# Fitting a minibinder to a bacterial nucleotidyl transferase domain

How does a small protein grip a surface that is both oily and charged? This site, on a bacterial polymerase nucleotidyl transferase domain-containing protein, mixes hydrophobic side chains with acids and lysines. Covering the former pays, but stripping water from the latter is costly without a suitable partner.

The target sequence: MKTLNDIKQKLTDRKSDLFSRYPLRSLAIFGSFSREEQNEVSDLDIIVEFNEKIGIRFIDLADELEEITGIKTDLVSRKGVKEKYFKIINKDLIYV

The starting 93-residue minibinder: DEVDKAFALLERAIAIMRRKIKLQKARGDARDERHIRRIRRFAKLLERLNQFERQLISQVRSGASDDEIEELMDEAENFIYRNIEVIGIDDDQ

Co-folded model of the target and the binder:
Amino acid sequence: MKTLNDIKQKLTDRKSDLFSRYPLRSLAIFGSFSREEQNEVSDLDIIVEFNEKIGIRFIDLADELEEITGIKTDLVSRKGVKEKYFKIINKDLIYV
Amino acid sequence: DEVDKAFALLERAIAIMRRKIKLQKARGDARDERHIRRIRRFAKLLERLNQFERQLISQVRSGASDDEIEELMDEAENFIYRNIEVIGIDDDQ
Repeated sequence: MKTLNDIKQKLTDRKSDLFSRYPLRSLAIFGSFSREEQNEVSDLDIIVEFNEKIGIRFIDLADELEEITGIKTDLVSRKGVKEKYFKIINKDLIYV
Repeated sequence: DEVDKAFALLERAIAIMRRKIKLQKARGDARDERHIRRIRRFAKLLERLNQFERQLISQVRSGASDDEIEELMDEAENFIYRNIEVIGIDDDQ
């Protein structure tokens, strides 16, 4: 079973490359993995912020993150999250 | 009113996704794995949008309660904005 530390390390190892190829401002784990409450079927929740419009390459980023982590990833853009819900998520964020 | 606004939002998102699927199919190599995955992701988004629209039509026609309809409208709006980077419904152009 994949652990939070395993996922965090894999993302950290690729951080410089990811941030150079995508217009990322930040990338954070949230949800069950960030609270270490994940089970064997849990999706990995990741929230990202961008410096500029990414468009269709958002799909490419999501695919790449799944390849890096080996876990089905639910990629969410901060832009699409209402402020009320972000305040809840923000408490659990683990930035890479 | 609010139901009319929800239908307008859904129909706009559906139109955007149909156009993007058509354009993406015309631009890419059908054998390219990245192209195939993009098309599949677009198709899944469009199917979910169509499901929301069908459900909303069904609830309105069946006389569902205001609370039930509002919950569905909220779910549809949240889905659209959760996928805002792909759908781009508020893009400035």

All structures and binding outcomes here are computer predictions, not measurements. Each candidate makes one or two swaps in the binder and is compared with the working design, the best so far.

## R38K

Can lysine stand in for arginine in helix 2? Predicted affinity is lower. Lys38 still rests against the target's Ile56 and pairs with its Asp60, but other contacts disappear: binder Gln24 with target Ile56, Arg34 with Asp60, and Arg41 with Glu66. Matching the charge apparently isn't enough.

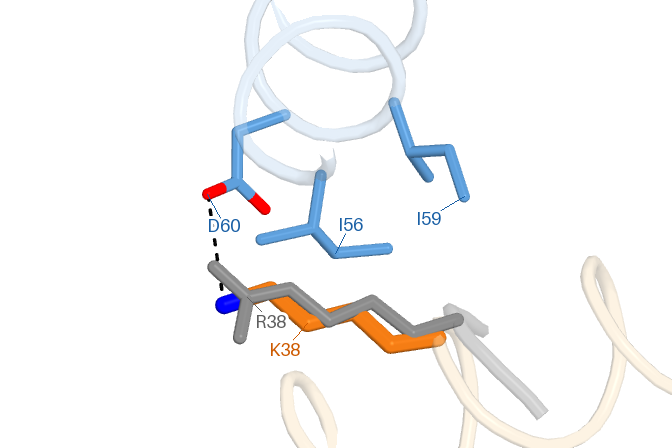
R38K beside target Ile56, Ile59 and Asp60, with the old side chain gray, the new one orange and target residues blue. Each close-up shows one of several predicted models, with close polar atoms joined by dashes; some don't hold up in repeat predictions, and the text doesn't count them.

## Q93E

Does an acid at the binder's tail end matter? Predicted affinity is about the same. Neither glutamine nor glutamate holds a steady contact with the target, so Gln93 stays.

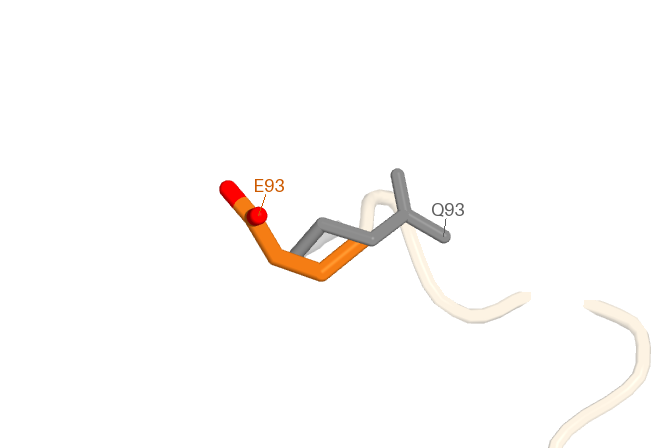
Q93E, with no target residue near enough to draw.

## D91W

What about tryptophan in that same tail loop? It comes out behind in the prediction. Asp91 only grazes target Lys53, and Trp91 finds no lasting partner, although binder Tyr81 gains contact with target Lys82. The contacts don't explain the decline.

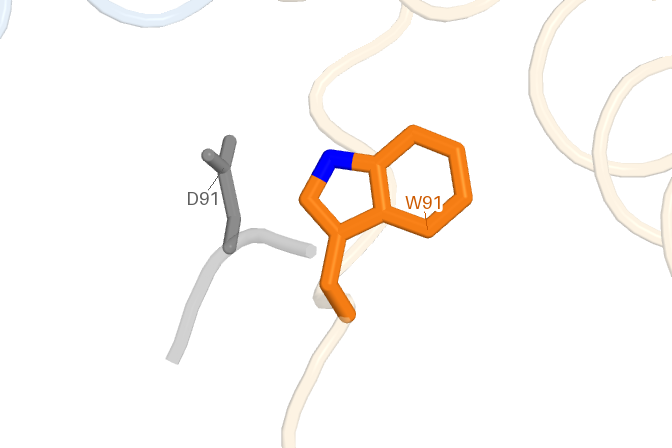
D91W, with the old binder overlaid on the new pose and no target residue in range.

## R82G

What happens when an arginine in helix 3 becomes glycine? Predicted affinity is higher, and the swap is kept. Arg82's salt bridge to target Asp74 goes, as does binder Ile84's contact with target Lys79, but Gly82 makes a backbone-to-backbone hydrogen bond with target Ser77. Having no side chain probably lets the main chains approach.

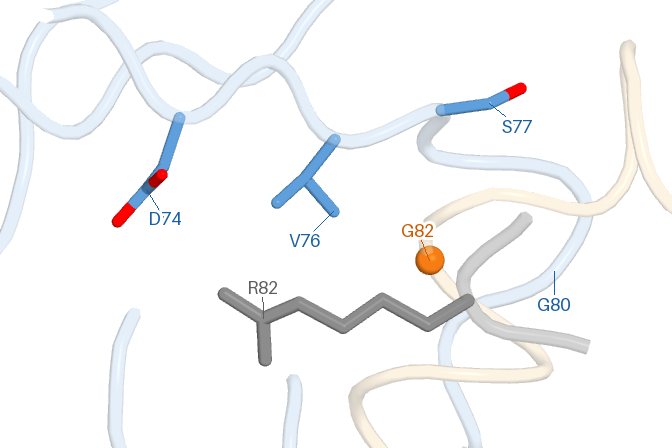
R82G with target Asp74, Val76, Ser77 and Gly80.

## R34E and V86I

How does a charge reversal in helix 2 fare alongside a larger side chain in helix 3? The pair falls behind in the prediction. Arg34 only brushes target Asp60, while Glu34 puts a like charge beside it. Ile86 retains valine's contacts with target Phe58 and Ile59, but binder Arg38 loses Ile59. Repulsion is plausible, though neither swap is tested alone.

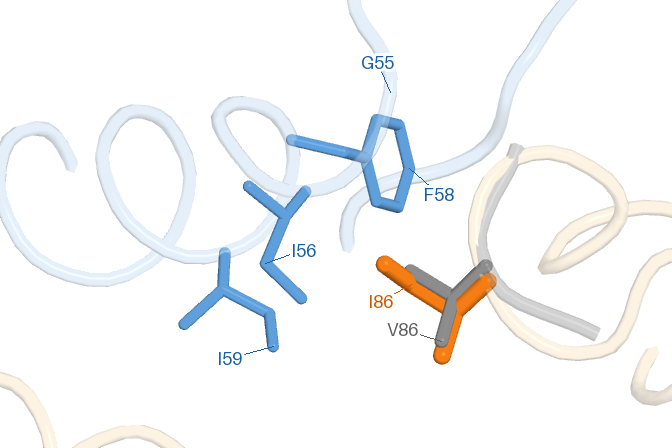
V86I with target Gly55, Ile56, Phe58 and Ile59.

## R38L and F42L

Would two leucines suit helix 2? Predicted affinity drops. Both touch target Ile56 and Ile59, the latter an addition for position 42, but position 38 loses its salt bridge to target Asp60. Binder Arg34 takes up that pairing, while binder Ile84 leaves target Gly80. Hydrophobic contact may not replace everything Arg38 offers, though either swap could be responsible.

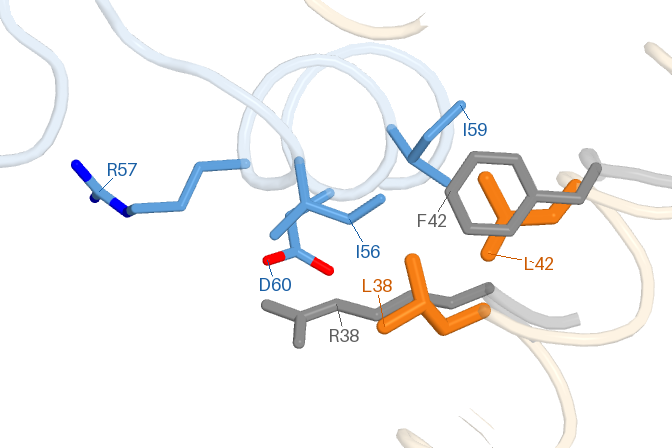
R38L and F42L with target Ile56, Arg57, Ile59 and Asp60.

## R41H

Can histidine do this helix 2 arginine's job? The candidate comes out behind in the prediction. Arg41 lies against target Ile59 and Ala62 and forms salt bridges with Asp63 and Glu66. His41 keeps only Ile59, probably because it is shorter and mostly uncharged.

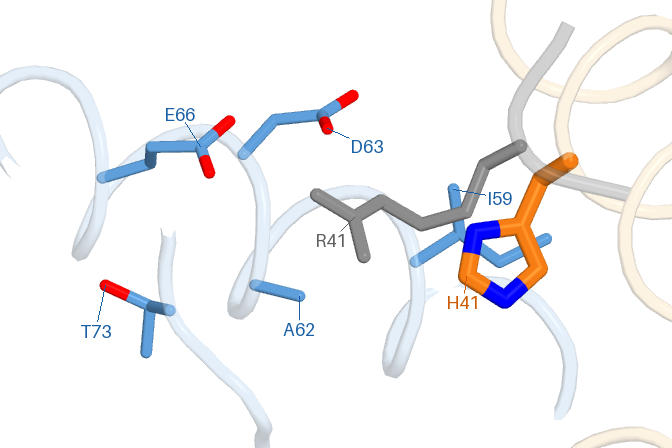
R41H with target Ile59, Ala62, Asp63, Glu66 and Thr73.

## R34D and R41K

What if helix 2 trades two arginines for aspartate and lysine? Predicted affinity is far lower. No reliable pose emerges, so the new contacts can't be read. Asp34 might repel target Asp60, and Lys41 might not reproduce arginine's pairing with target Asp63 and Glu66, but both ideas are conjecture.

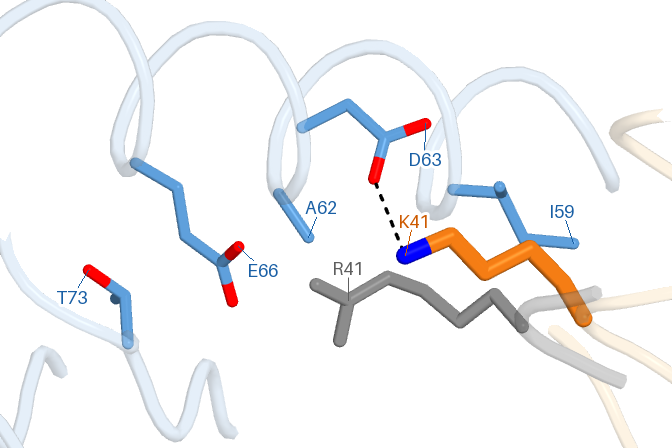
R41K with target Ile59, Ala62, Asp63, Glu66 and Thr73.

## R37N and R38N

Will neutral asparagines serve in helix 2? Predicted affinity goes down. Position 37 loses its faint touch on target Asp63, while Asn38 keeps target Ile56 but gives up Ile59 and the Asp60 salt bridge. Position 38 loses more, making it the likelier cause.

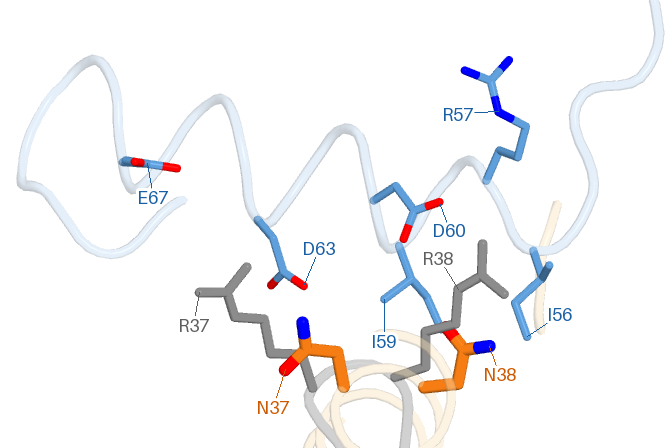
R37N and R38N with target Ile56, Arg57, Ile59, Asp60, Asp63 and Glu67.

## D91P

How does proline fare in the tail loop? It comes out ahead in the prediction and joins the working design. Where Asp91 has no steady partner, Pro91 nestles against target Gly80 and Lys82, and binder Ile84 regains target Lys79. Proline's compact, rigid ring may settle the loop in a way that neither aspartate nor tryptophan does.

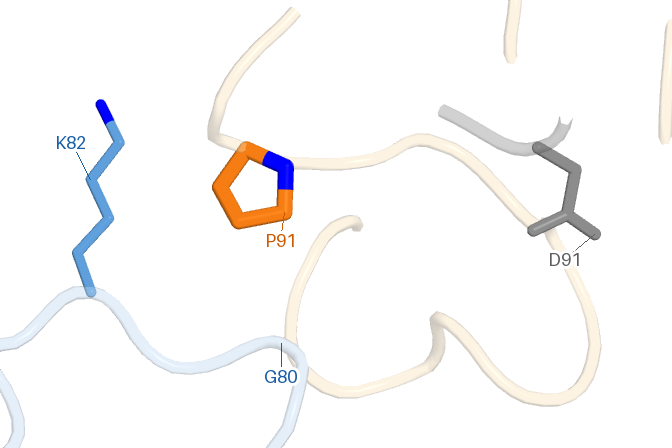
D91P with target Gly80 and Lys82, the old binder overlaid on the new pose.

## G82A

Does one methyl group matter in helix 3? Predicted affinity is much lower. Ala82 touches target Val76 and binder Arg34 gains contact with target Asp60, but the backbone hydrogen bond to target Ser77 is gone. Since arginine also lacks this bond, even a small side chain seems to obstruct it.

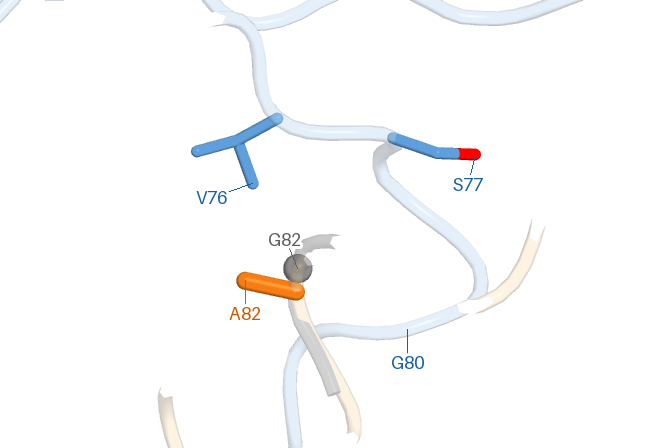
G82A with target Val76, Ser77 and Gly80.

## E77S

Can serine replace a glutamate in helix 3? The swap lands behind in the prediction. Glu77 forms a salt bridge with target Lys82, whereas the binder's new Ser77 holds no steady contact, presumably lacking both the reach and the charge.

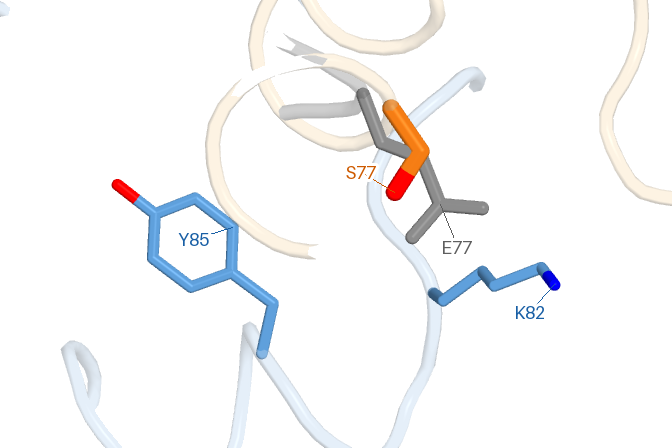
E77S with target Lys82 and Tyr85.

## F42Y and R48E

What do an added hydroxyl and a reversed charge bring to helix 2? Together they lower predicted affinity. Tyr42 contacts target Ile56 and Ile59 just as phenylalanine does, and Glu48 gains a salt bridge to target Lys72 where arginine had no partner. These contacts don't explain the result, though the hydroxyl may be costly to bury.

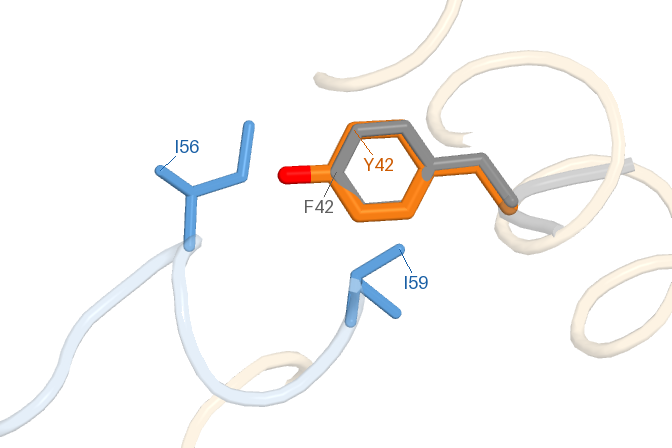
F42Y with target Ile56 and Ile59.

## R38K with Gly82 and Pro91 in place

How does lysine at position 38 do in the current working design? It comes out far behind in the prediction. Arg38 touches target Ile56 and Ile59 and pairs with Asp60, but Lys38 now holds none of these, and binder Phe42 loses Ile59 too. Arginine's longer reach and broad, flat tip may explain why it outdoes lysine in both settings.

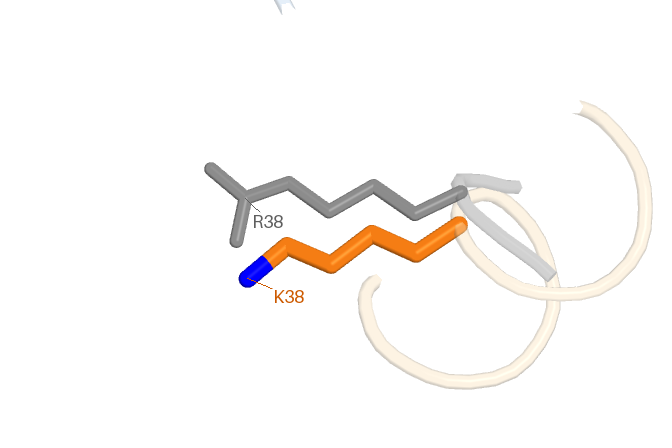
R38K, with the old binder overlaid on the new pose and no target residue close enough to show.

## K44E and N78F

What comes of an acid in helix 2 and an aromatic ring in helix 3? Predicted affinity rises, and both swaps are kept. Lys44 only skims target Glu66, while Glu44 forms a salt bridge with target Lys72. Asn78 touches just target Tyr85, while Phe78 also reaches the hydrophobic Phe30, Val76 and Val81.

Binder Glu77 adds packing against target Lys82 and a hydrogen bond to Tyr85, although binder Arg41 now sits near the like-charged target Lys72. Both swaps look chemically suitable, and their contributions can't be separated.

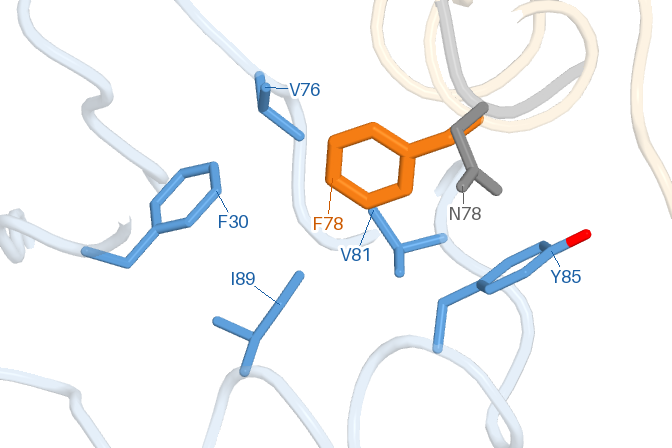
N78F with target Phe30, Val76, Val81, Tyr85 and Ile89.

## E85P

Does proline suit helix 3? Predicted affinity is lower. Pro85 keeps glutamate's packing against target Ile54, Phe58 and Ser77, but loses Phe50, the hydrogen bond to Ser77 and the salt bridge to Lys79. Binder Ile84 also leaves target Lys79. Proline can't supply those polar bonds and may distort the helix.

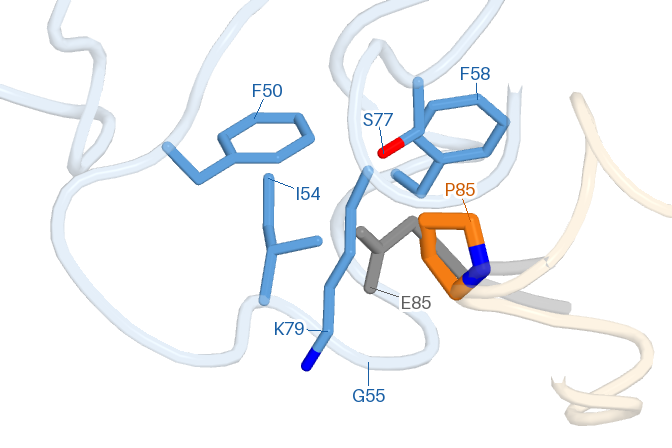
E85P with target Phe50, Ile54, Gly55, Phe58, Ser77 and Lys79.

## N83K

What about lysine at position 83 in helix 3? The candidate ends up far behind in the prediction. Asn83 only grazes target Phe58 and Leu75. Lys83 presses against target Phe58 and Val76, pairs with Asp74 and hydrogen-bonds to Leu75's backbone.

Binder Asp74, Val86 and Ile87 gain contacts too, but binder Arg41 loses its hydrogen bond to target Thr73's backbone, and binder Glu77 loses packing against target Lys82 and Tyr85. The longer side chain may shift the binder into a poorer fit.

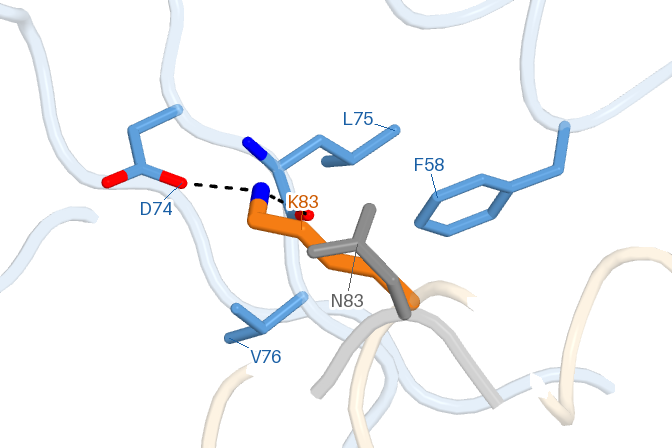
N83K with target Phe58, Asp74, Leu75 and Val76.

## What this target wants

The best design carries K44E, N78F, R82G and D91P. It comes out far ahead of the start in the prediction, with a confidently modelled interface.

Its sequence: DEVDKAFALLERAIAIMRRKIKLQKARGDARDERHIRRIRRFAELLERLNQFERQLISQVRSGASDDEIEELMDEAEFFIYGNIEVIGIDPDQ

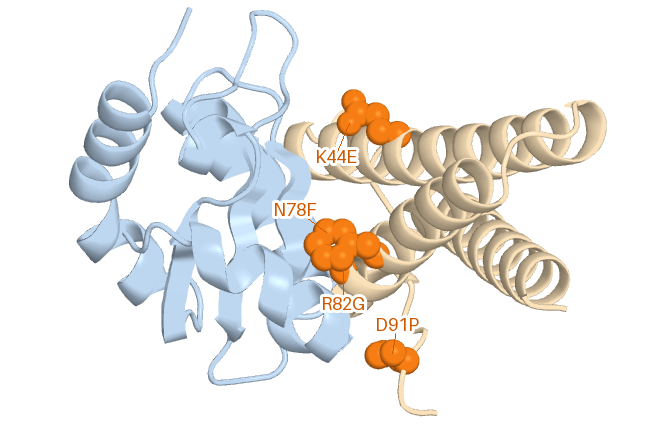
The final complex, with the target pale blue, the binder pale orange and the changed side chains as orange spheres.

In binder helix 2, the predictions favor arginines at 38 and 41, which lie across target Ile56 and Ile59 and reach the acids Asp60 and Glu66. Phe42 covers the same isoleucines, and Glu44 meets target Lys72.

In helix 3, they favor glycine at 82 for its backbone bond to target Ser77, and glutamates at 77 and 85 for target Lys82 and Lys79. Phe78, favored together with Glu44, covers the hydrophobic patch around target Val76, while Val86 sits against target Phe58 and Ile59. In the tail, compact Pro91 suits target Gly80 and Lys82.

The predictions argue against replacing Arg38 or Arg41, adding a side chain at 82, or placing lysine at 83, proline at 85 or tryptophan at 91. An acid at 34 is also suspect, though it appears only in paired swaps. New contacts seem worthwhile only when the rest of the interface keeps its fit.